The target was the PH domain of nuclear migration protein NUM1 from Saccharomyces cerevisiae.

Target sequence: QTVIGEYLFKYYPRLGPFGFESRHERFFWVHPYTLTLYWSASNPILENPANTKTKGVAILGVESVTDPNPYPTGLYHKSIVVTTETRTIKFTCPTRQRHNIWYNSLRYLLQ

Starting antibody Fv, numbered sequentially along each chain: VH: EVQLQESGPSLVKPSQTLSLTCSVTGDSAPIYVINWIRKFPGNKLEYMGYINSFGDTGYNPSLESRISITRDTSKNQYYLQLNSVTTEDTATYFCARSDILKGHIYWGQGTTLTVSS VL: QAVVTQESALTTSPGETVTLTCRSSTGAVTTSHHANWVQEKPDHLFTGLIGGTSNRIPGVPARFSGSLIGDKAALTITGAQTEDEAIYFCALVYGKNAVFGGGTKLTVL

Computed backbone of the complex, before any changes:
């Protein structure tokens, strides 16, 4: 299910005064053989693949964290934090069911 | 628990350089911003500047010619230097740490500096 | 340079809802200003309440909420308590700088 991908909200830390996070919708998917988390601005299968820039990071760990005030409103109150070699990636699913699918799938792949 | 402690001189003469240290304990968060804020007599707050976890800085334009914020990550210490002080720099100085992914901002207790001849 | 304006003083009673506002001289306050709200109690005791416009800082009581109302940032205390008597500052981010308002003295009688 996470292999097909879906639109989720990626957090972008902005390290200016007081610190803040901006949030942008991105298309996320997982490559299970390489343990790689990918994202792009739009679904590369449905859009022109030549015009879609894809980012990818090897997954080293995953954590479910409380996020009681997500932006935009209507998102689930927990977020997923993926640990990589160089940084962390945080995203929020629209529902509890989608959160549990992503969290449990990533945990399973890291076994 | 994250704790911040400001330290430095309590009295500095005009034209000297103020040097303050913010010591952070109880924190291992990798993405952060250290903010410096001062409170003047009369209860006005002024944002002075920041240094973040990548070493980037930003300064209040009114202070930009005199201010420097640096760090020693091995000591988890963050430094404020303010050159050419005047009596108008008399204030209580605070550091505040923003842990970005946790959404938490921790404030120090402040250290009071008087600039007097 | 931007000027950030807050009410100088407000009075409320226990159990009442009170809203503090934060206005920018440059125009409407938006999420790009990342409004921050901080509480000051006697002897320079600063406690962060709200960051990023509406994100309640962990450990802050649920009666505190942040929002945008019209052209202003707002801090709402729903069911004010006597211990909420304090000075409340907002700060708005402008590029690599931030500007504090003058603070609102909240009295709870």
């Amino acid at each position: 299910q996470t292999v097909i991908g879906e639109y989720l909200f990626k957090y972008y830390p902005r390290l200016g005064p007081f610190g803040f996070e901006s949030r942008h919708e991105r298309f996320f998917w997982v490559h299970p053989y390489t343990l790689t988390l990918y994202w792009s601005a739009s679904n590369p299968i449905l859009e022109n693949p030549a015009n879609t820039k894809t980012k990818g990071v090897a997954i080293l760990g995953v954590e479910s964290v409380t996020d009681p005030n997500p932006y935009p409103t209507g998102l689930y109150h927990k977020s997923i934090v993926v640990t990589t070699e160089t940084r962390t990636i945080k995203f929020t699913c629209p529902t509890r069911q989608r959160h549990n699918i992503w969290y449990n799938s990533l945990r399973y792949l890291l076994q | 628990e994250v704790q911040l402690q400001e330290s430095g001189p309590s009295l500095v003469k005009p034209s000297q350089t103020l040097s303050l240290t913010c010591s952070v304990t109880g924190d291992s968060a990798p993405i952060y911003v250290i903010n410096w804020i001062r409170k003047f007599p009369g209860n006005k707050l002024e944002y002075m500047g920041y240094i973040n976890s990548f070493g980037d800085t930003g300064y209040n334009p009114s202070l930009e010619s005199r201010i420097s914020i640096t760090r020693d990550t091995s000591k988890n210490q963050y430094y404020l230097q303010l050159n050419s002080v005047t009596t108008e720099d008399t204030a209580t100085y605070f550091c505040a740490r923003s842990d970005i992914l946790k959404g938490h901002i921790y404030w120090g207790q402040g250290t009071t500096l008087t600039v007097s001849s | 340079q931007a000027v950030v304006t807050q009410e100088s003083a407000l009075t409320t009673s226990p159990g009442e809802t009170v809203t503090l506002t934060c206005r920018s001289s440059t125009g409407a306050v938006t999420t790009s200003h990342h409004a921050n709200w901080v509480q000051e109690k006697p002897d320079h005791l600063f406690t962060g309440l709200i960051g990023g416009t509406s994100n309640r800082i962990p450990g802050v009581p649920a009666r505190f909420s942040g929002s945008l109302i019209g052209d202003k940032a707002a801090l709402t205390i729903t069911g004010a308590q006597t211990e909420d008597e304090a000075i409340y500052f907002c700060a708005l981010v402008y590029g690599k700088n931030a500007v504090f308002g003058g603070g609102t003295k909240l009295t709870v009688l």

All structures and binding outcomes described here were computed, not measured.

The first mutant, heavy-chain Tyr32Gly/Tyr50Phe with light-chain Gly52Asp/Asn55Thr, was predicted to bind worse than the starting design. Heavy-chain Tyr50 had rested against target Gly16 and Pro17, while the other three residues had little or no contact. The mutant could not be placed reliably on the target, leaving the cause unclear.

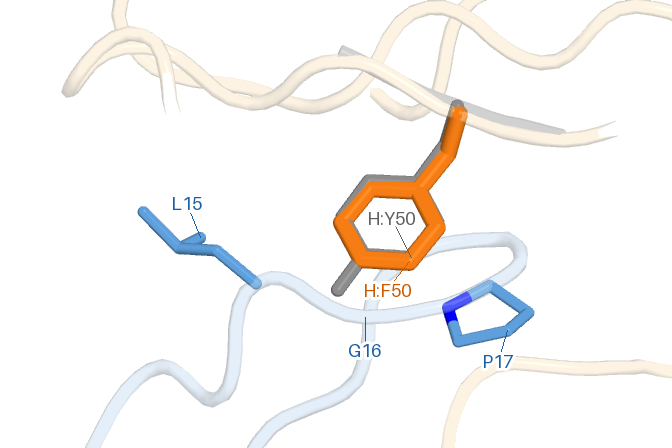
Heavy-chain Tyr50Phe is overlaid on the earlier pose near target Leu15, Gly16 and Pro17, with the old side chain gray, the new one orange and the target blue. Only one of the repeated predictions is pictured each time, with dashes for its possible hydrogen bonds; the discussion ignores those that don't recur across predictions.

Light-chain Asn36His/Ser54Asp was predicted to be tolerated, with no appreciable change in binding. His36 lay against target Phe18 as the asparagine had, suggesting room for a small ring there, and position 54 made no lasting contact either way. The starting design remained the running best.

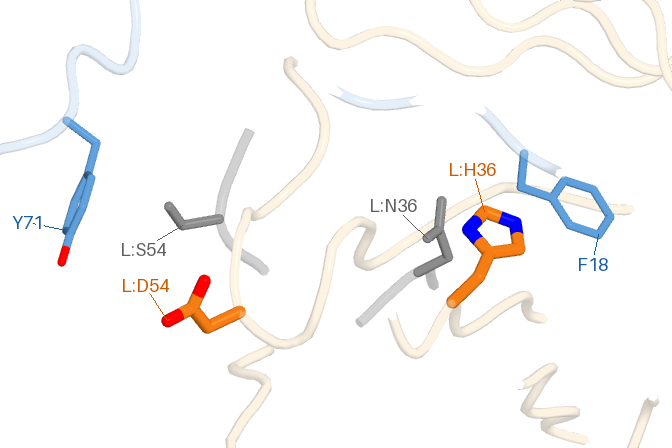
Light-chain Asn36His/Ser54Asp is shown with target Phe18 and Tyr71.

Predicted affinity was far lower for heavy-chain Tyr50Gln with light-chain Asn36Asp/Thr53Ala/Ser54Thr. No dependable pose emerged. Removing the ring beside target Pro17 or putting a charge beside target Phe18 could each have been costly, since both are nonpolar residues.

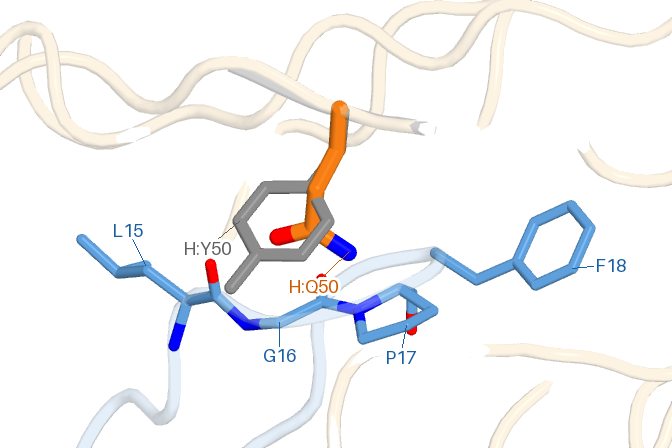
Heavy-chain Tyr50Gln is overlaid on the earlier pose near target Leu15 through Phe18.

Heavy-chain Tyr50Met with light-chain Val93Tyr was predicted to bind worse. Both original residues had touched target Pro17, so its surroundings lost a ring on one side and gained bulk on the other. The mutant's pose was too uncertain to show which mattered.

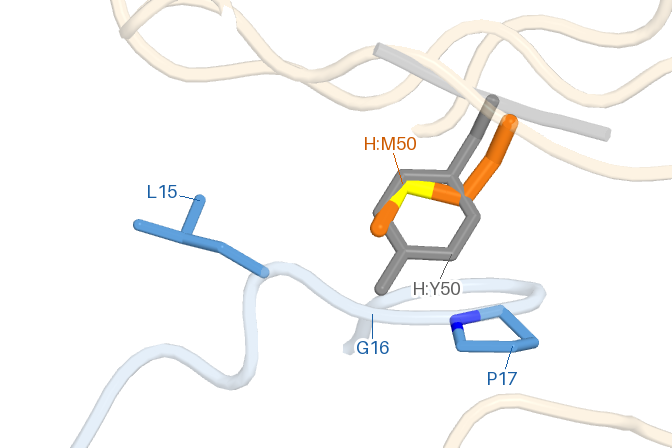
Heavy-chain Tyr50Met is shown with target Leu15, Gly16 and Pro17.

Heavy-chain Leu101Ser with light-chain Asn36His left predicted affinity about the same, and was not kept. Ser101 gave up the leucine's packing against target Thr88 and Lys90 but retained the backbone hydrogen bond to Lys90, so that packing appeared dispensable. His36 again sat against target Phe18.

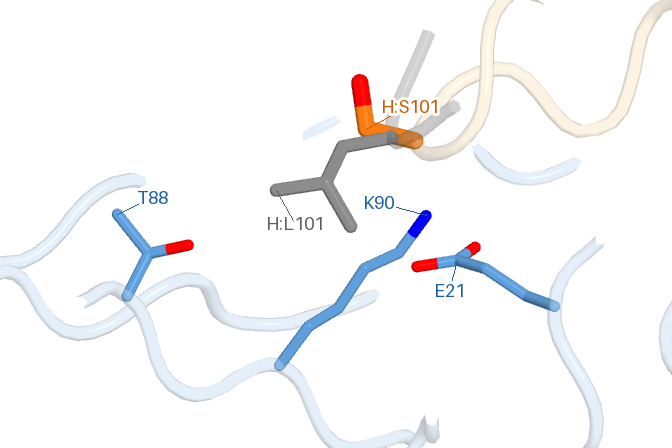
Heavy-chain Leu101Ser is shown with target Glu21, Thr88 and Lys90.

Heavy-chain Val33Ile/Ile100Val/Ile105Gln with light-chain His34Gly was predicted to bind better and became the running best. The longer Ile33 reached beyond target Leu15 to Gly16 and Gly19. Val100 kept Leu15 and Gly19 but let go of Pro13, Phe20 and Glu21, while Gln105 only grazed Phe18 and Gly34 brushed Phe20.

Elsewhere, heavy-chain Ser98 met target Phe18, and light-chain Thr31 and Val93 met target Tyr71 and Phe20, respectively; the hydrogen bond to target Lys90 disappeared. The target loop may have seated more snugly, though no single mutation could be credited.

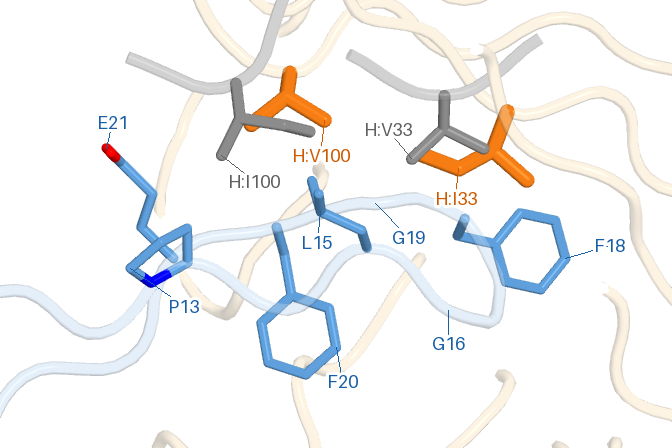
Heavy-chain Val33Ile/Ile100Val is shown with target Pro13, Leu15, Gly16 and Phe18 through Glu21.

Light-chain Asn55Lys/Val93Thr was predicted to be advantageous, and both mutations were carried forward. Thr93, similar in shape to valine, preserved the contacts with target Pro17 and Phe20. Position 55 traded marginal contacts with target Arg23 and Asn69 for one with Glu21, where opposite charges may have helped. Heavy-chain Trp107 also came against target Phe18, and light-chain Thr53 against target Tyr71.

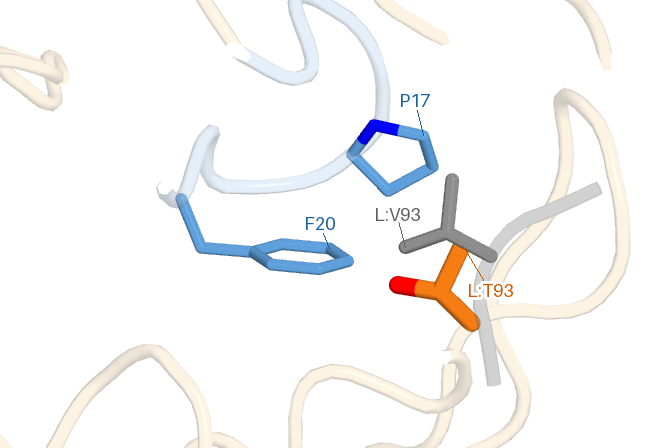
Light-chain Val93Thr is shown with target Pro17 and Phe20.

Light-chain Gly52Phe/Ser54Tyr was predicted to bind far worse than the running best. Phe52 covered target Phe20, Glu21 and Ser22, where glycine had only skimmed Phe20, and Tyr54 kept the serine's contacts with Pro70 and Tyr71. However, target Tyr71 lost its packing with light-chain Thr31 and Thr53 and its hydrogen bond to the backbone of light-chain Leu68. The added bulk may have pushed that loop away.

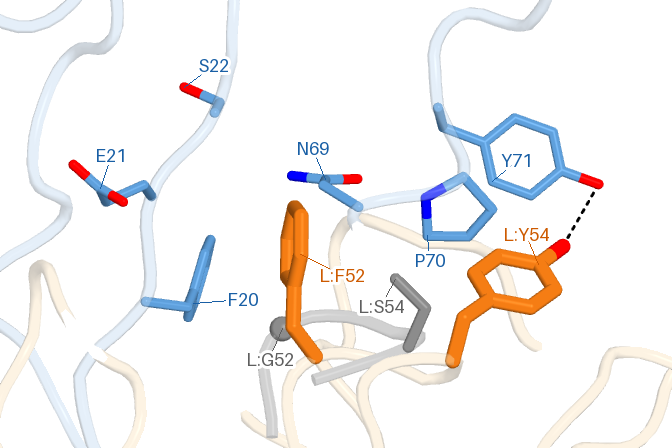
Light-chain Gly52Phe/Ser54Tyr is shown with target Phe20 through Ser22 and Asn69 through Tyr71.

Heavy-chain Ile33Phe with light-chain Ser54Leu was predicted to be very damaging. Ile33 had fitted against target Leu15, Gly16 and Gly19, and Ser54 against Pro70 and Tyr71. Larger side chains might have crowded either site, but there was no trustworthy pose to check.

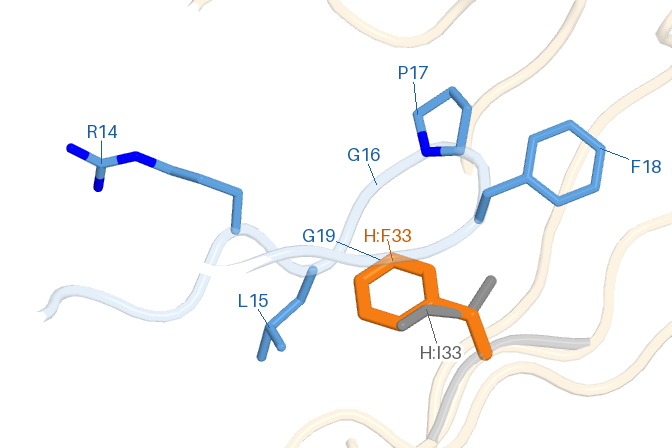
Heavy-chain Ile33Phe is overlaid on the earlier pose near target Arg14 through Gly19.

For heavy-chain Ile33Ser/Asn52Leu with light-chain Asn36Val/Asn97Val, predicted affinity was much lower. Ser33 only grazed the loop that isoleucine had packed against, and Leu52 could not replace the asparagine's hydrogen bond to the target Leu15 backbone. The valines roughly preserved the contacts with target Phe18 and Pro17. Heavy-chain Val100 also lost target Leu15, and heavy-chain Ser98 its hydrogen bond to the target Phe18 backbone, suggesting a looser grip on the loop.

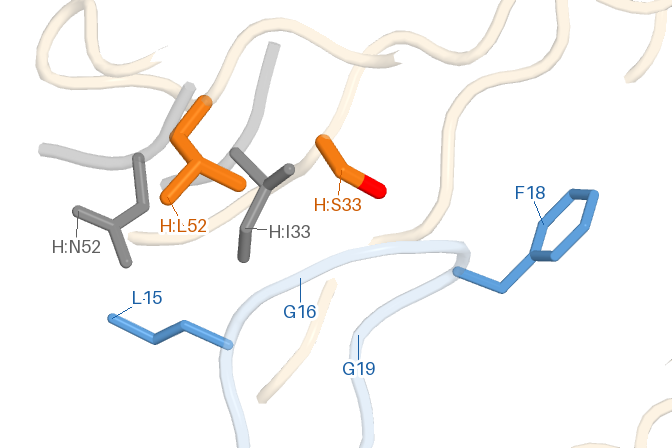
Heavy-chain Ile33Ser/Asn52Leu is shown with target Leu15, Gly16, Phe18 and Gly19.

Heavy-chain Ile33Gln/Asn35Tyr/Phe54Ile with light-chain Lys96Phe was predicted to bind much worse. Ile33 and Phe54 had both contacted target Leu15, and Lys96 had lightly touched Pro17. Asn35 had packed against target Phe18 and hydrogen-bonded to its backbone, a role that bulky tyrosine seemed unlikely to fill. The mutant's own contacts could not be established.

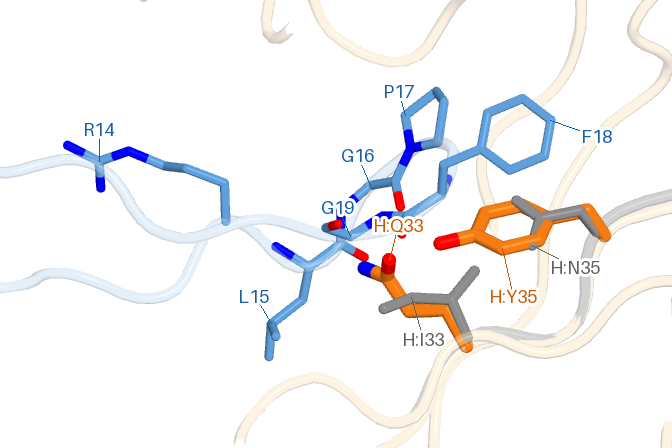
Heavy-chain Ile33Gln/Asn35Tyr is overlaid on the earlier pose near target Arg14 through Gly19.

A large drop in predicted affinity followed light-chain Gly34Tyr/Thr93Met/Lys96Phe/Asn97Phe. Of the original residues, only Thr93 had made firm contact, with target Pro17 and Phe20; the others lay at the fringes of those residues. Three new rings may have crowded the loop, although the pose was unresolved.

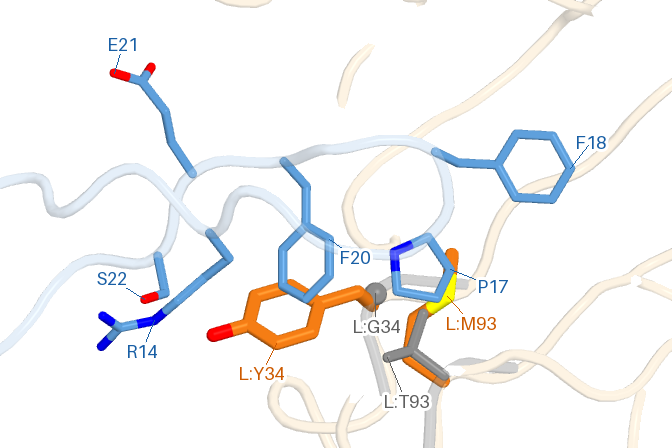
Light-chain Gly34Tyr/Thr93Met is overlaid on the earlier pose near target Arg14, Pro17, Phe18 and Phe20 through Ser22.

Heavy-chain Asn35Met with light-chain Lys55Leu/Ala91Phe/Asn97Val was predicted to be severely damaging and gave no credible pose. Asn35 and Ala91 had lined the pocket for target Phe18, whereas the other two residues were peripheral. Methionine would forfeit the hydrogen bond, and phenylalanine might take up space the target's ring needed.

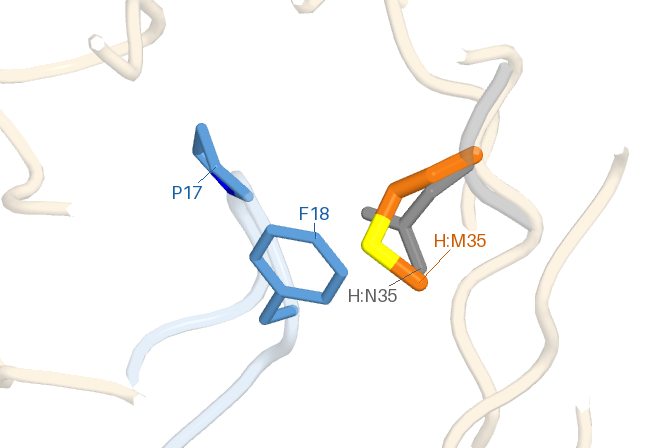
Heavy-chain Asn35Met is overlaid on the earlier pose near target Pro17 and Phe18.

Heavy-chain Tyr50Phe with light-chain Ser32Gly/Gly34Phe/Gly52Asn was predicted to bind far worse. Phe50 still covered target Gly16 and Pro17, while Gly32 lost a faint contact with Phe20. Phe34 reached target Arg14, and Asn52 hydrogen-bonded to Arg14 and the backbone of Phe20 and Glu21. These gains apparently did not offset the losses, which included the heavy-chain Ser98 bond to target Phe18 and packing on target Leu15 and Tyr71.

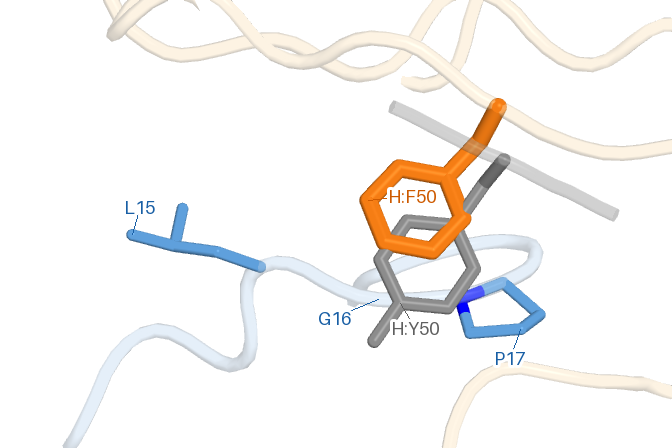
Heavy-chain Tyr50Phe is shown with target Leu15, Gly16 and Pro17.

With light-chain Thr31Asp/Asn36Arg, predicted affinity was lower. Asp31 kept target Tyr71, added Ser22 and hydrogen-bonded to the Arg23 backbone, but light-chain Leu68 lost its bond to Tyr71. Arg36 still touched target Phe18, and burying a charge in that pocket may have carried a penalty.

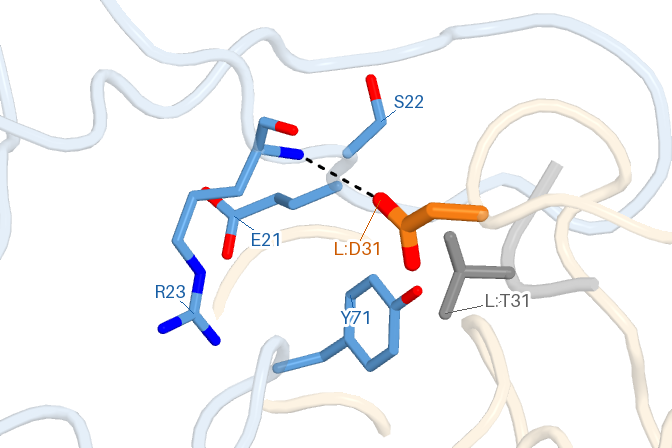
Light-chain Thr31Asp is shown with target Glu21, Ser22, Arg23 and Tyr71.

Heavy-chain Tyr50Leu/Phe54Asp was predicted to be highly damaging. Leu50 maintained contact with target Gly16 and Pro17, but Asp54 abandoned Leu15, consistent with a carboxylate being a poor partner for leucine. Heavy-chain Asn52 also lost its hydrogen bond to target Leu15, and light-chain Leu68 came away from target Tyr71.

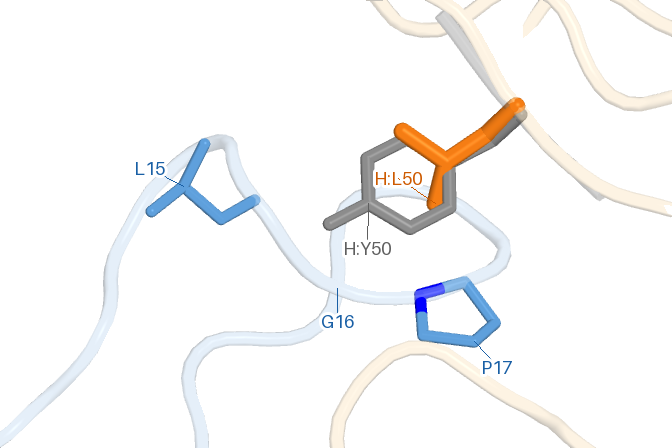
Heavy-chain Tyr50Leu is shown near target Leu15, Gly16 and Pro17, with the earlier binder overlaid on the new pose.

Heavy-chain Tyr50Ser/Leu101Phe with light-chain Ser54Gly/Lys55Gln was predicted to bind worse. Where leucine had just brushed target Glu21, Phe101 spread over Tyr11, Pro13, Glu21, Thr88 and Lys90, and Gln55 shifted to target Asn69. However, Ser50 scarcely reached target Pro17, Gly54 largely released Pro70 and Tyr71, and heavy-chain Asn52 lost its bond to target Leu15. Extra surface at the edge seemed a poor exchange for the central contacts.

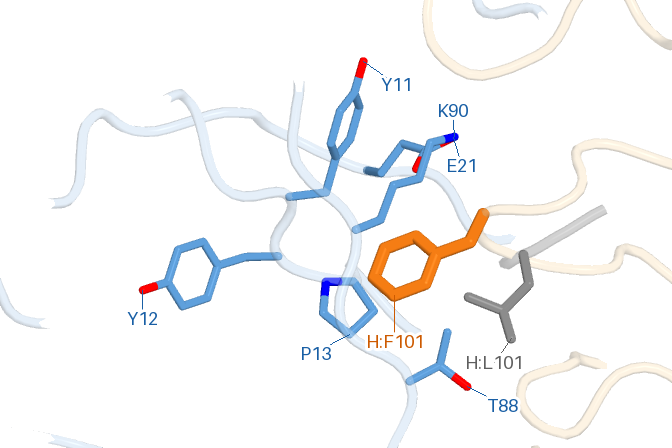
Heavy-chain Leu101Phe is shown with target Tyr11, Tyr12, Pro13, Glu21, Thr88 and Lys90.

Predicted affinity was higher for heavy-chain Ser28Pro/Asp56Gly, which became the running best. Neither position had steady target contact before or after. Heavy-chain Leu101 settled against target Glu21, while heavy-chain Val100 lost target Leu15 and light-chain Thr93 lost target Phe20. These contacts did not explain the gain; altered conformations of the antibody loops were one possibility.

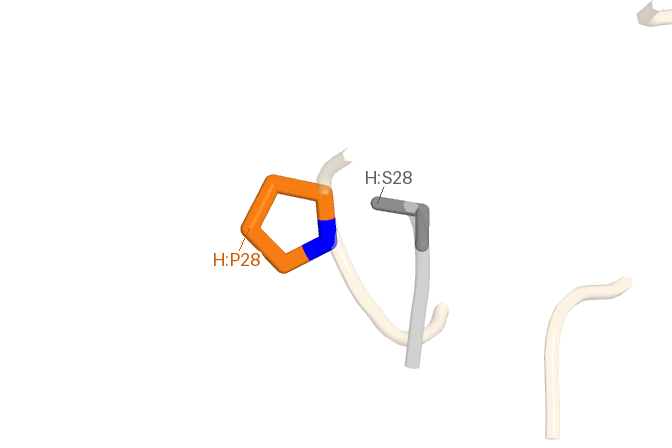
Heavy-chain Ser28Pro is shown with no target residue close enough to draw.

The best design overall thus carried heavy-chain Ser28Pro/Val33Ile/Asp56Gly/Ile100Val/Ile105Gln and light-chain His34Gly/Asn55Lys/Val93Thr. It was predicted to bind far better than the starting design, with moderate confidence in the modelled interface.

Final sequence: VH: EVQLQESGPSLVKPSQTLSLTCSVTGDPAPIYIINWIRKFPGNKLEYMGYINSFGGTGYNPSLESRISITRDTSKNQYYLQLNSVTTEDTATYFCARSDVLKGHQYWGQGTTLTVSS VL: QAVVTQESALTTSPGETVTLTCRSSTGAVTTSHGANWVQEKPDHLFTGLIGGTSKRIPGVPARFSGSLIGDKAALTITGAQTEDEAIYFCALTYGKNAVFGGGTKLTVL

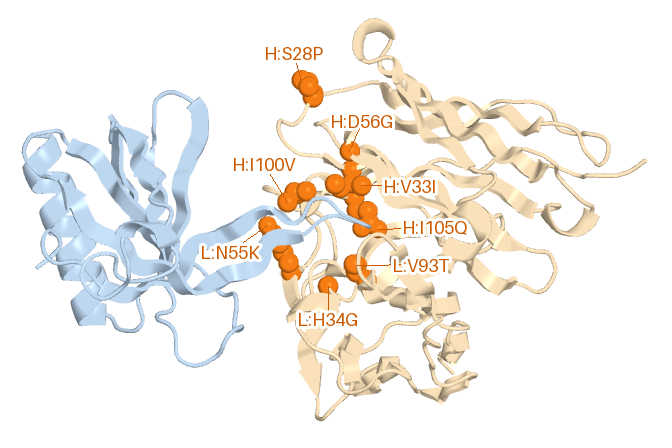
The final complex is shown with the target pale blue, the binder pale orange and the side chains that differ from the start as orange spheres.

The predictions favored enclosing the target loop from Leu15 to Gly19, above all Phe18. Its pocket combined hydrophobic walls (heavy-chain Ile37, Tyr47 and Trp107, light-chain Ala91 and Phe100) with neutral polar residues: heavy-chain Asn35 and Ser98 bonding to its backbone, and heavy-chain Gln105 and light-chain Asn36 alongside. Histidine was tolerated at light-chain 36. Around target Leu15, the preferred heavy-chain set was aliphatic Ile33, hydrogen-bonding Asn52 and aromatic Phe54. Target Pro17 suited compact light-chain Thr93 and heavy-chain Tyr50; every mutant replacing that tyrosine fared worse, though it was never changed alone.

At the second patch, target Pro70 and Tyr71, the predictions favored small light-chain residues (Thr31, Thr53 and Ser54) and an intact backbone bond from light-chain Leu68. They disfavored mutants with charge or much added bulk in the Phe18 pocket, large side chains at light-chain 34, 52 or 54, or new peripheral contacts gained at the expense of these two target loops. Because mutations always came in groups, each of these preferences remained an inference.